Interviewer: The target is a dinitrogenase iron-molybdenum cofactor biosynthesis protein from Thermoprotei, possibly one domain of it, with this sequence: MKVAIATNRGGLDDEIADRFGRAPTFTIVEIDDTNHEIKRTYVVENPGSIAGSGAGIKAVQKLIEEGVSIAIGPNPGPNALVALESSGIRVYSYVGLKAREALEKVLQELRQA

The starting design is an 83-residue helical minibinder: SLREEYLRYLRIFIDALDRIAREQGIEDMDALLGPRPEELPPYAGLYTLEEIGAEARAARTPEELKEGFLKFAAYGSEAFRAQ

Computed backbone of the complex, before any changes:
């Protein structure tokens, strides 16, 4: 599965961005569904960060294009949240953490569900 | 696939959003599209993606686009839940 984390510069050692739809980057993590081992990590620029209008919706379009099933970041705005949920992307909200810390919390929740 | 089809129609919606924003000089279309999805219409199965896409292409006001967006979101919520 692929997990997207809203980040500033990118990478798992970066902080979670302050805004979801206008985050500078998404850090994409490809995870083995069985053992949750990280298979791949890469960074994409977020088209929403430079959008005039529709930043949240454009951010979600990018996540759909990347094949993301889980999004981690600050609380999405209402239009981003609608687009995330209506596209089947699960949303987890964290602030004040490094991306790696938030990812581990989400994976721990998935293992206990 | 369902995600590829949904993405194609989402692009139609984004194009309409940018068009209306440009034509009417609106800086923040997101404020006009409005609040959270608990206001979604309950009848996602009443509209096809083709009908929703045609409405998005024809939309001339932010209000018309918002109505189409909510139908589009309701469609996606039902379709992805069924998977």
């Amino acid at each position: 599965m692929k997990v997207a984390i809203a980040t500033n510069r990118g990478g798992l050692d970066d902080e979670i961005a302050d805004r979801f739809g206008r985050a500078p980057t998404f850090t994409i993590v490809e995870i083995d569904d069985t053992n949750h081992e990280i298979k791949r990590t890469y960074v994409v620029e977020n088209p929403g960060s430079i959008a005039g209008s529709g930043a949240g919706i454009k951010a979600v379009q990018k996540l759909i294009e990347e094949g993301v099933s889980i999004a981690i970041g600050p609380n999405p705005g209402p239009n981003a949240l609608v687009a995330l949920e209506s596209s089947g992307i699960r949303v987890y909200s964290y602030v004040g953490l490094k991306a790696r810390e938030a990812l581990e919390k989400v994976l721990q929740e998935l293992r206990q569900a | 696939s369902l995600r590829e089809e949904y993405l194609r129609y989402l692009r139609i919606f984004i194009d309409a959003l940018d068009r209306i924003a440009r034509e009417q000089g609106i800086e923040d279309m997101d404020a006009l599209l409005g609040p959270r999805p608990e206001e979604l219409p309950p009848y996602a199965g009443l509209y096809t993606l083709e009908e929703i896409g045609a409405e998005a292409r024809a939309a001339r006001t932010p209000e018309e686009l918002k109505e189409g967006f909510l139908k589009f979101a309701a469609y996606g919520s039902e379709a992805f839940r069924a998977q």

Where does it sit?

Designer: Across the target's loop at Ser53 and Gly54, the helix carrying Ile57 through Glu65, and a helical stretch from Pro78 to Ser87. All structures and binding effects here are computed, and none is measured.

Interviewer: Binder Phe69 rests against target Ile57, Asn79 and Val82. Is F69I likely to hurt the interaction?

Designer: Yes, it is predicted to hurt badly, leaving no reliable pose. Isoleucine is also hydrophobic, but probably cannot fill the ring's space. The starting design remains the template, meaning the best design so far.

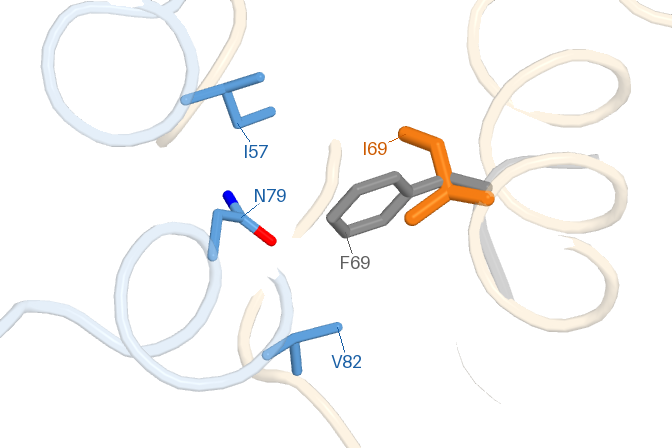
F69I laid onto the earlier pose, with the old side chain gray, the new one orange, and target Ile57, Asn79 and Val82 blue. Here and below, any dashes link polar atoms that lie close in one sampled model; the description keeps to bonds found in a majority of the models.

Interviewer: Leu7, on the binder's first helix, touches target Ile64 and Glu65. Does L7A make a weaker binder?

Designer: No, predicted binding is about unchanged, and the template stays. Alanine keeps target Ile64, loses Glu65 and makes a backbone hydrogen bond to Gln61. Leucine's bulk seems dispensable.

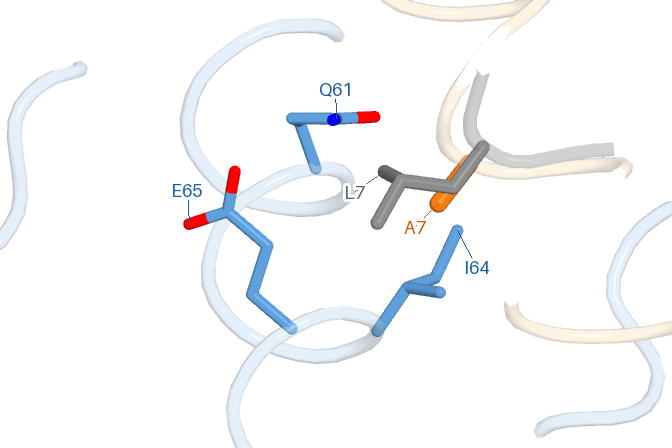
L7A with target Gln61, Ile64 and Glu65.

Interviewer: Leu33, on the binder's second helix, only grazes target Ile57 and Asn79. With L33F, does binding go down?

Designer: No, it holds roughly steady in the prediction, so leucine stays. The ring settles against target Asn79, but binder Phe69 loses that residue and binder Phe13 loses target Ile57, perhaps an even trade.

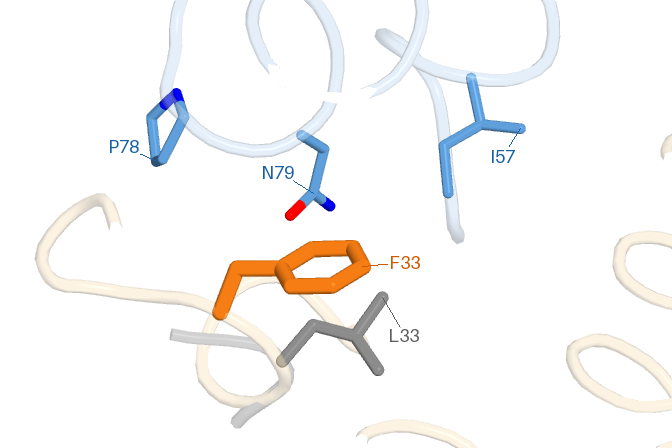
L33F with target Ile57, Pro78 and Asn79.

Interviewer: Back at binder Leu7, against target Ile64 and Glu65, does L7N tighten or loosen the modelled complex?

Designer: It loosens it. Asparagine touches target Gln61 and Ile64 but not Glu65. Since alanine is tolerated, lost bulk is an unlikely cause; partly burying a polar amide may be the cost.

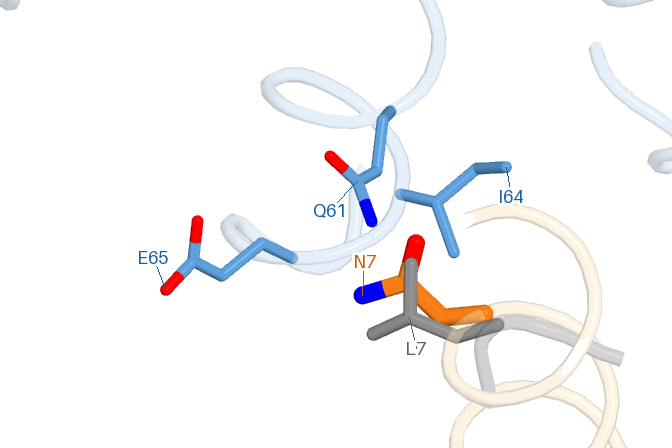
L7N with target Gln61, Ile64 and Glu65.

Interviewer: F69V replaces the binder's fifth-helix ring lying against target Ile57, Asn79 and Val82. Where does this mutant stand relative to the template?

Designer: Far behind in predicted binding, with no dependable placement. Both smaller, beta-branched replacements fare badly, suggesting that the ring supports the interface, the binder's own fold, or both.

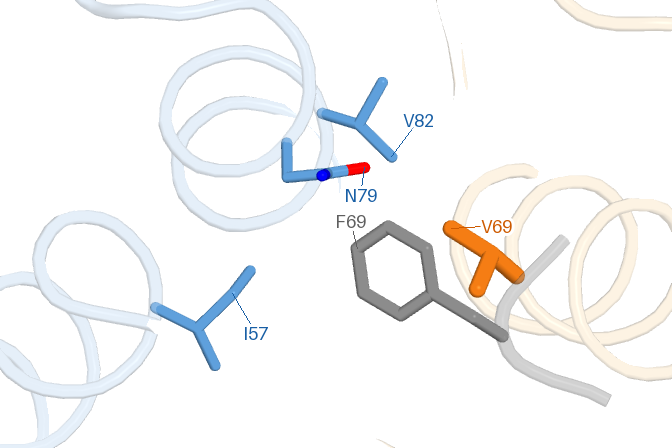
F69V with target Ile57, Asn79 and Val82.

Interviewer: Is binding gained or reduced with L7M, at the binder leucine touching target Ile64 and Glu65?

Designer: Reduced, in the prediction. Methionine keeps both contacts and adds target Gln61, while binder Leu17 loses target Ser53. Ordering a long, flexible side chain may carry a cost that alanine avoids.

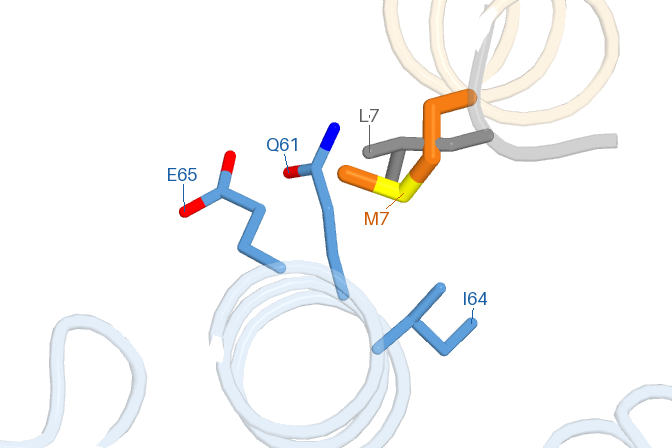
L7M with target Gln61, Ile64 and Glu65.

Interviewer: Pro41, in the binder's third helix, has no lasting target contact. Is P41E likely to hurt?

Designer: No, it is predicted to help, and this mutant becomes the template. Glutamate makes no lasting contact either, but binder Gly34 gains a backbone hydrogen bond to target Asn79, and binder Pro35 meets target Pro78 and Asn79. Removing a rigid proline may let that nearby loop settle.

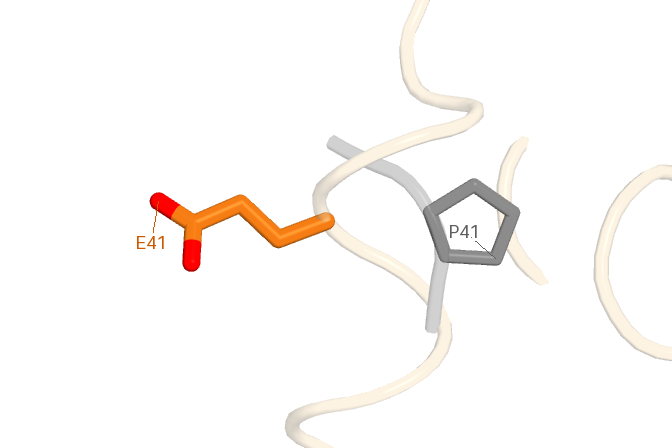
P41E, with no target residue close enough to draw.

Interviewer: Leu17, on the binder's first helix, lies against target Ser53 and Gly54. Does L17A make a weaker binder?

Designer: Yes, weaker by prediction. Alanine has no steady hold on the target, and binder Asp30 loses its backbone hydrogen bond to target Asn79. Reaching the target's loop probably takes leucine's length.

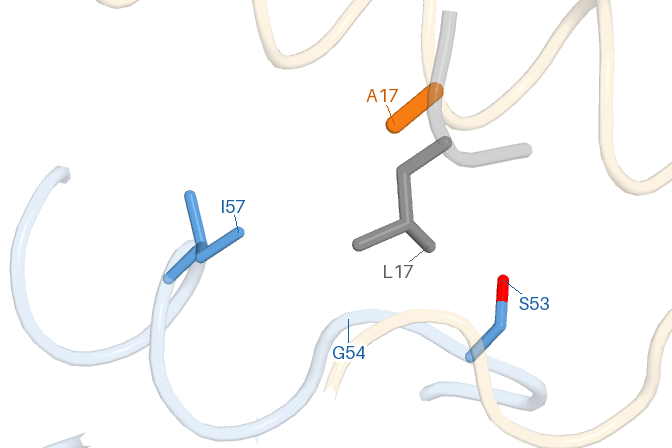
L17A with target Ser53, Gly54 and Ile57.

Interviewer: Next door, binder Asp18 forms a salt bridge with target Lys58. With D18L, does binding go down?

Designer: Yes, predicted binding drops sharply, and the pose becomes uncertain. Leucine cannot pair with lysine's positive charge, so the bridge looks like an important anchor.

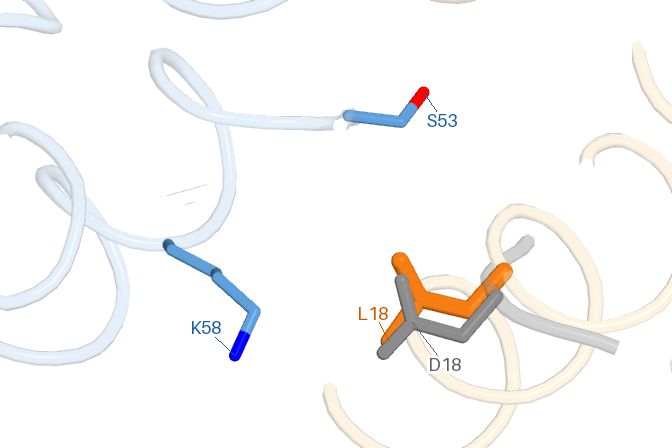
D18L with target Ser53 and Lys58.

Interviewer: Tyr6, on the binder's first helix, now touches target Ile64, Ser86 and Ser87, hydrogen bonding to Ser86. Does Y6D tighten or loosen the complex?

Designer: Neither; modelled binding is about the same, so tyrosine stays. Aspartate loses the packing but still bonds to target Ser86, while binder Arg3 gains a hydrogen bond to the backbone of target Ser87. Those polar contacts may compensate for the ring.

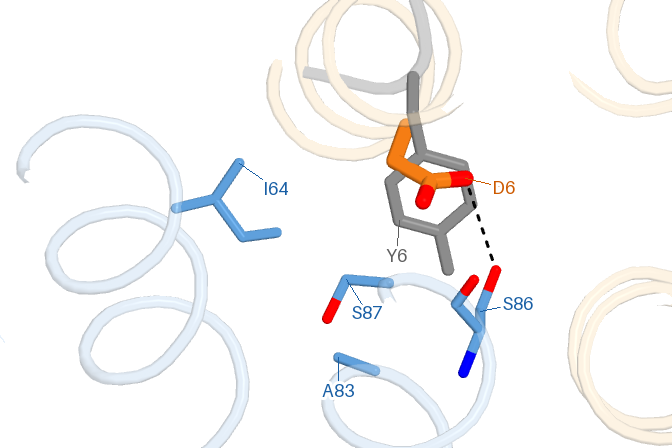
Y6D with target Ile64, Ala83, Ser86 and Ser87.

Interviewer: Binder Gly34, in a loop, has a backbone hydrogen bond to target Asn79. Where does G34N stand against the template?

Designer: Ahead in predicted binding, so the template now carries P41E+G34N. The backbone bond persists, and binder Phe69 regains contact with target Asn79. The new side chain shows no contact explaining the gain; it may steady the loop by being less flexible than glycine.

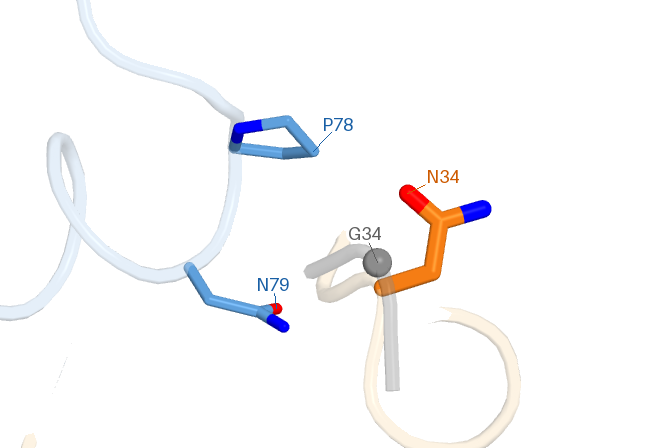
G34N with target Pro78 and Asn79.

Interviewer: Asp30, on the binder's second helix, hydrogen bonds to the backbone of target Gly54 and makes a backbone bond to target Asn79. Is binding gained or reduced with D30Y?

Designer: Reduced, as computed. Tyrosine lies against target Ile57 and Asn79 and bonds to the latter's backbone, but gives up the Gly54 bond. Although binder Asp28 takes that over, binder Leu17 loses target Gly54. The ring probably disturbs a spot suited to a small polar group.

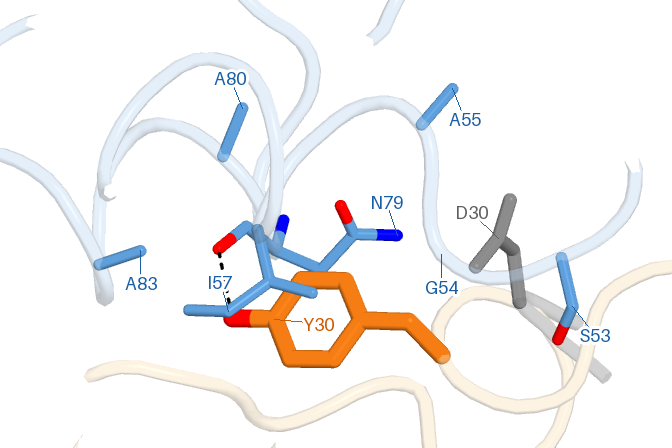
D30Y with target Ser53, Gly54, Ile57 and Asn79 among the residues drawn.

Interviewer: Phe80, on the binder's fifth helix, covers target Ser87 and Gly88. Is F80N likely to hurt?

Designer: No, the predicted interaction stays about the same, and the template is kept. Asparagine loses both contacts, while binder Phe72 picks up target Val82 and binder Glu27 makes a backbone bond to target Ser53. The ring's contribution seems small or replaceable.

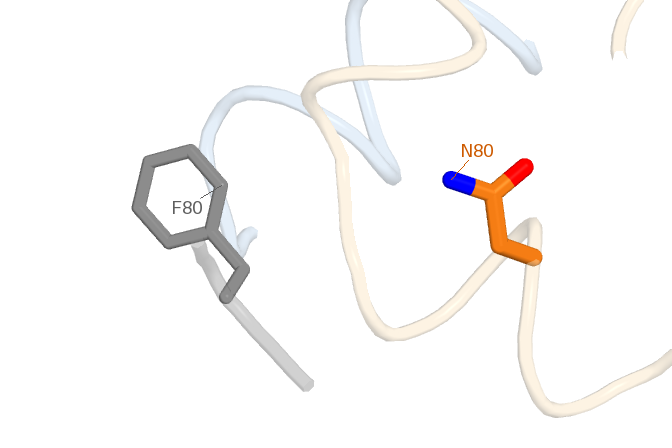
F80N, with the old binder laid onto the new pose and no target residue close enough to draw.

Interviewer: On the same binder helix, Gly76 just brushes target Ser86. Does G76K make a weaker binder?

Designer: Yes, far weaker in the prediction. Lysine finds no stable partner on the target, binder Pro35 loses target Pro78 and Asn79, and binder Leu17 loses target Gly54. A long, charged side chain may not fit without shifting the interface.

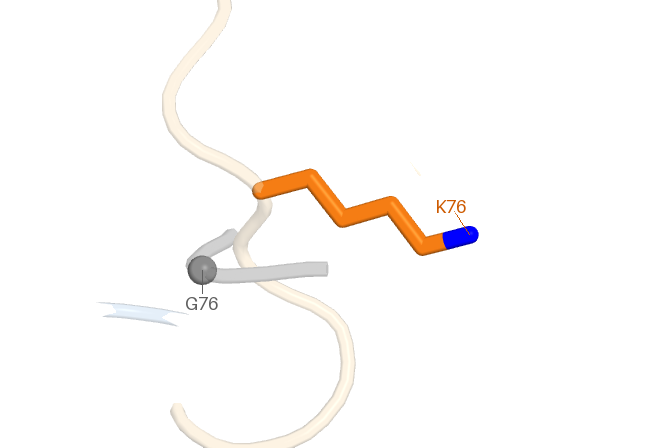
G76K, with the old binder laid onto the new pose and no target residue close enough to draw.

Interviewer: Pro35, in the binder's loop, sits against target Pro78, Asn79 and Val82. With P35L, does binding go down?

Designer: No, predicted binding goes up, and the substitution joins the template. Leucine leaves target Pro78, keeps Asn79 and Val82, and adds a backbone hydrogen bond to Asn79. Binder Pro37 also meets target Val82. Unlike proline, leucine has a backbone NH to donate, which may explain the gain.

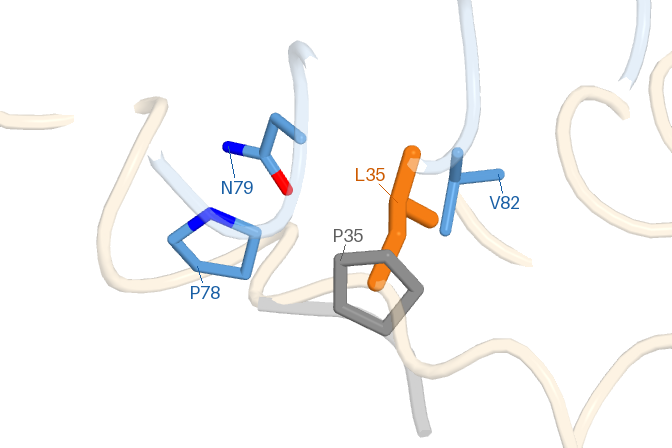
P35L with target Pro78, Asn79 and Val82.

Interviewer: Pro37, in the binder's third helix, now touches target Val82. Does P37R tighten or loosen the complex?

Designer: Neither; modelled binding is about level, so proline stays. Arginine swaps that contact for a salt bridge with target Glu85, and binder Leu40 takes up target Val82. The charge pair may only just repay the cost of shedding water.

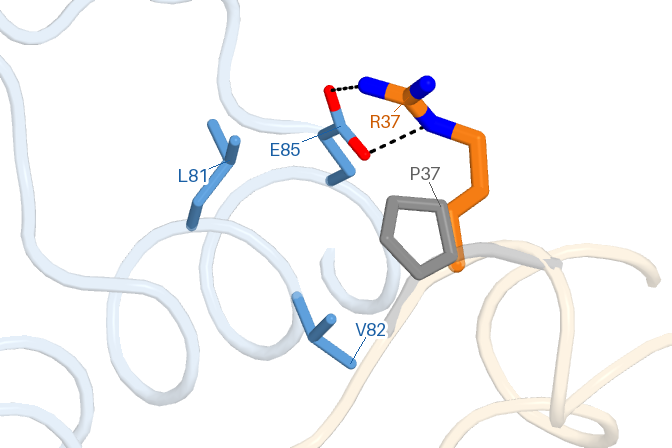
P37R with target Leu81, Val82 and Glu85.

Interviewer: Which design is best overall?

Designer: P41E+G34N+P35L, with a confidently modelled interface and far better predicted binding than the start: SLREEYLRYLRIFIDALDRIAREQGIEDMDALLNLRPEELEPYAGLYTLEEIGAEARAARTPEELKEGFLKFAAYGSEAFRAQ

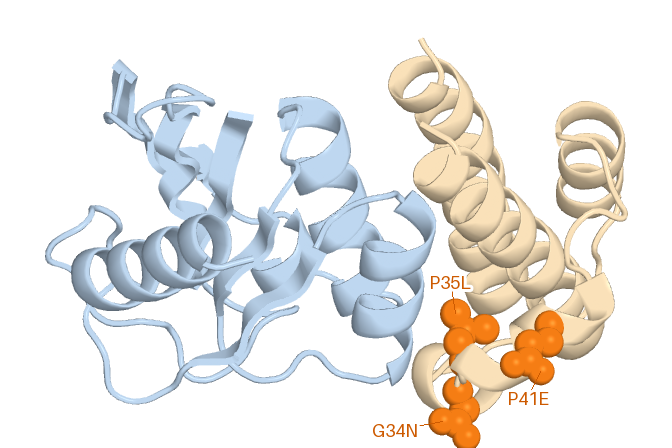
The whole final complex, with the target pale blue, the binder pale orange, and the side chains changed by P41E+G34N+P35L as orange spheres.

Interviewer: What does this target want from a binder?

Designer: The predictions favor a first helix that lays hydrophobic side chains along the target, with binder Leu17 reaching target Ser53 and Gly54, and acidic Asp18 on the binder facing target Lys58. They favor keeping the binder's aromatic Phe69 against target Ile57 and its small, polar Asp30 beside target Gly54.

The predicted gains come in and near the binder's loop: Asn34 and Leu35 make backbone hydrogen bonds to target Asn79, the leucine covers target Val82, and binder Glu41 seems to help indirectly.

The predictions disfavor isoleucine or valine at binder position 69, alanine at 17, leucine at 18, tyrosine at 30 and lysine in place of Gly76. Position 7 accepts leucine or alanine, but does worse with asparagine or methionine. Binder positions 6, 33, 37 and 80 tolerate the substitutions tried without benefit, so an extra contact alone is no reason to expect tighter binding.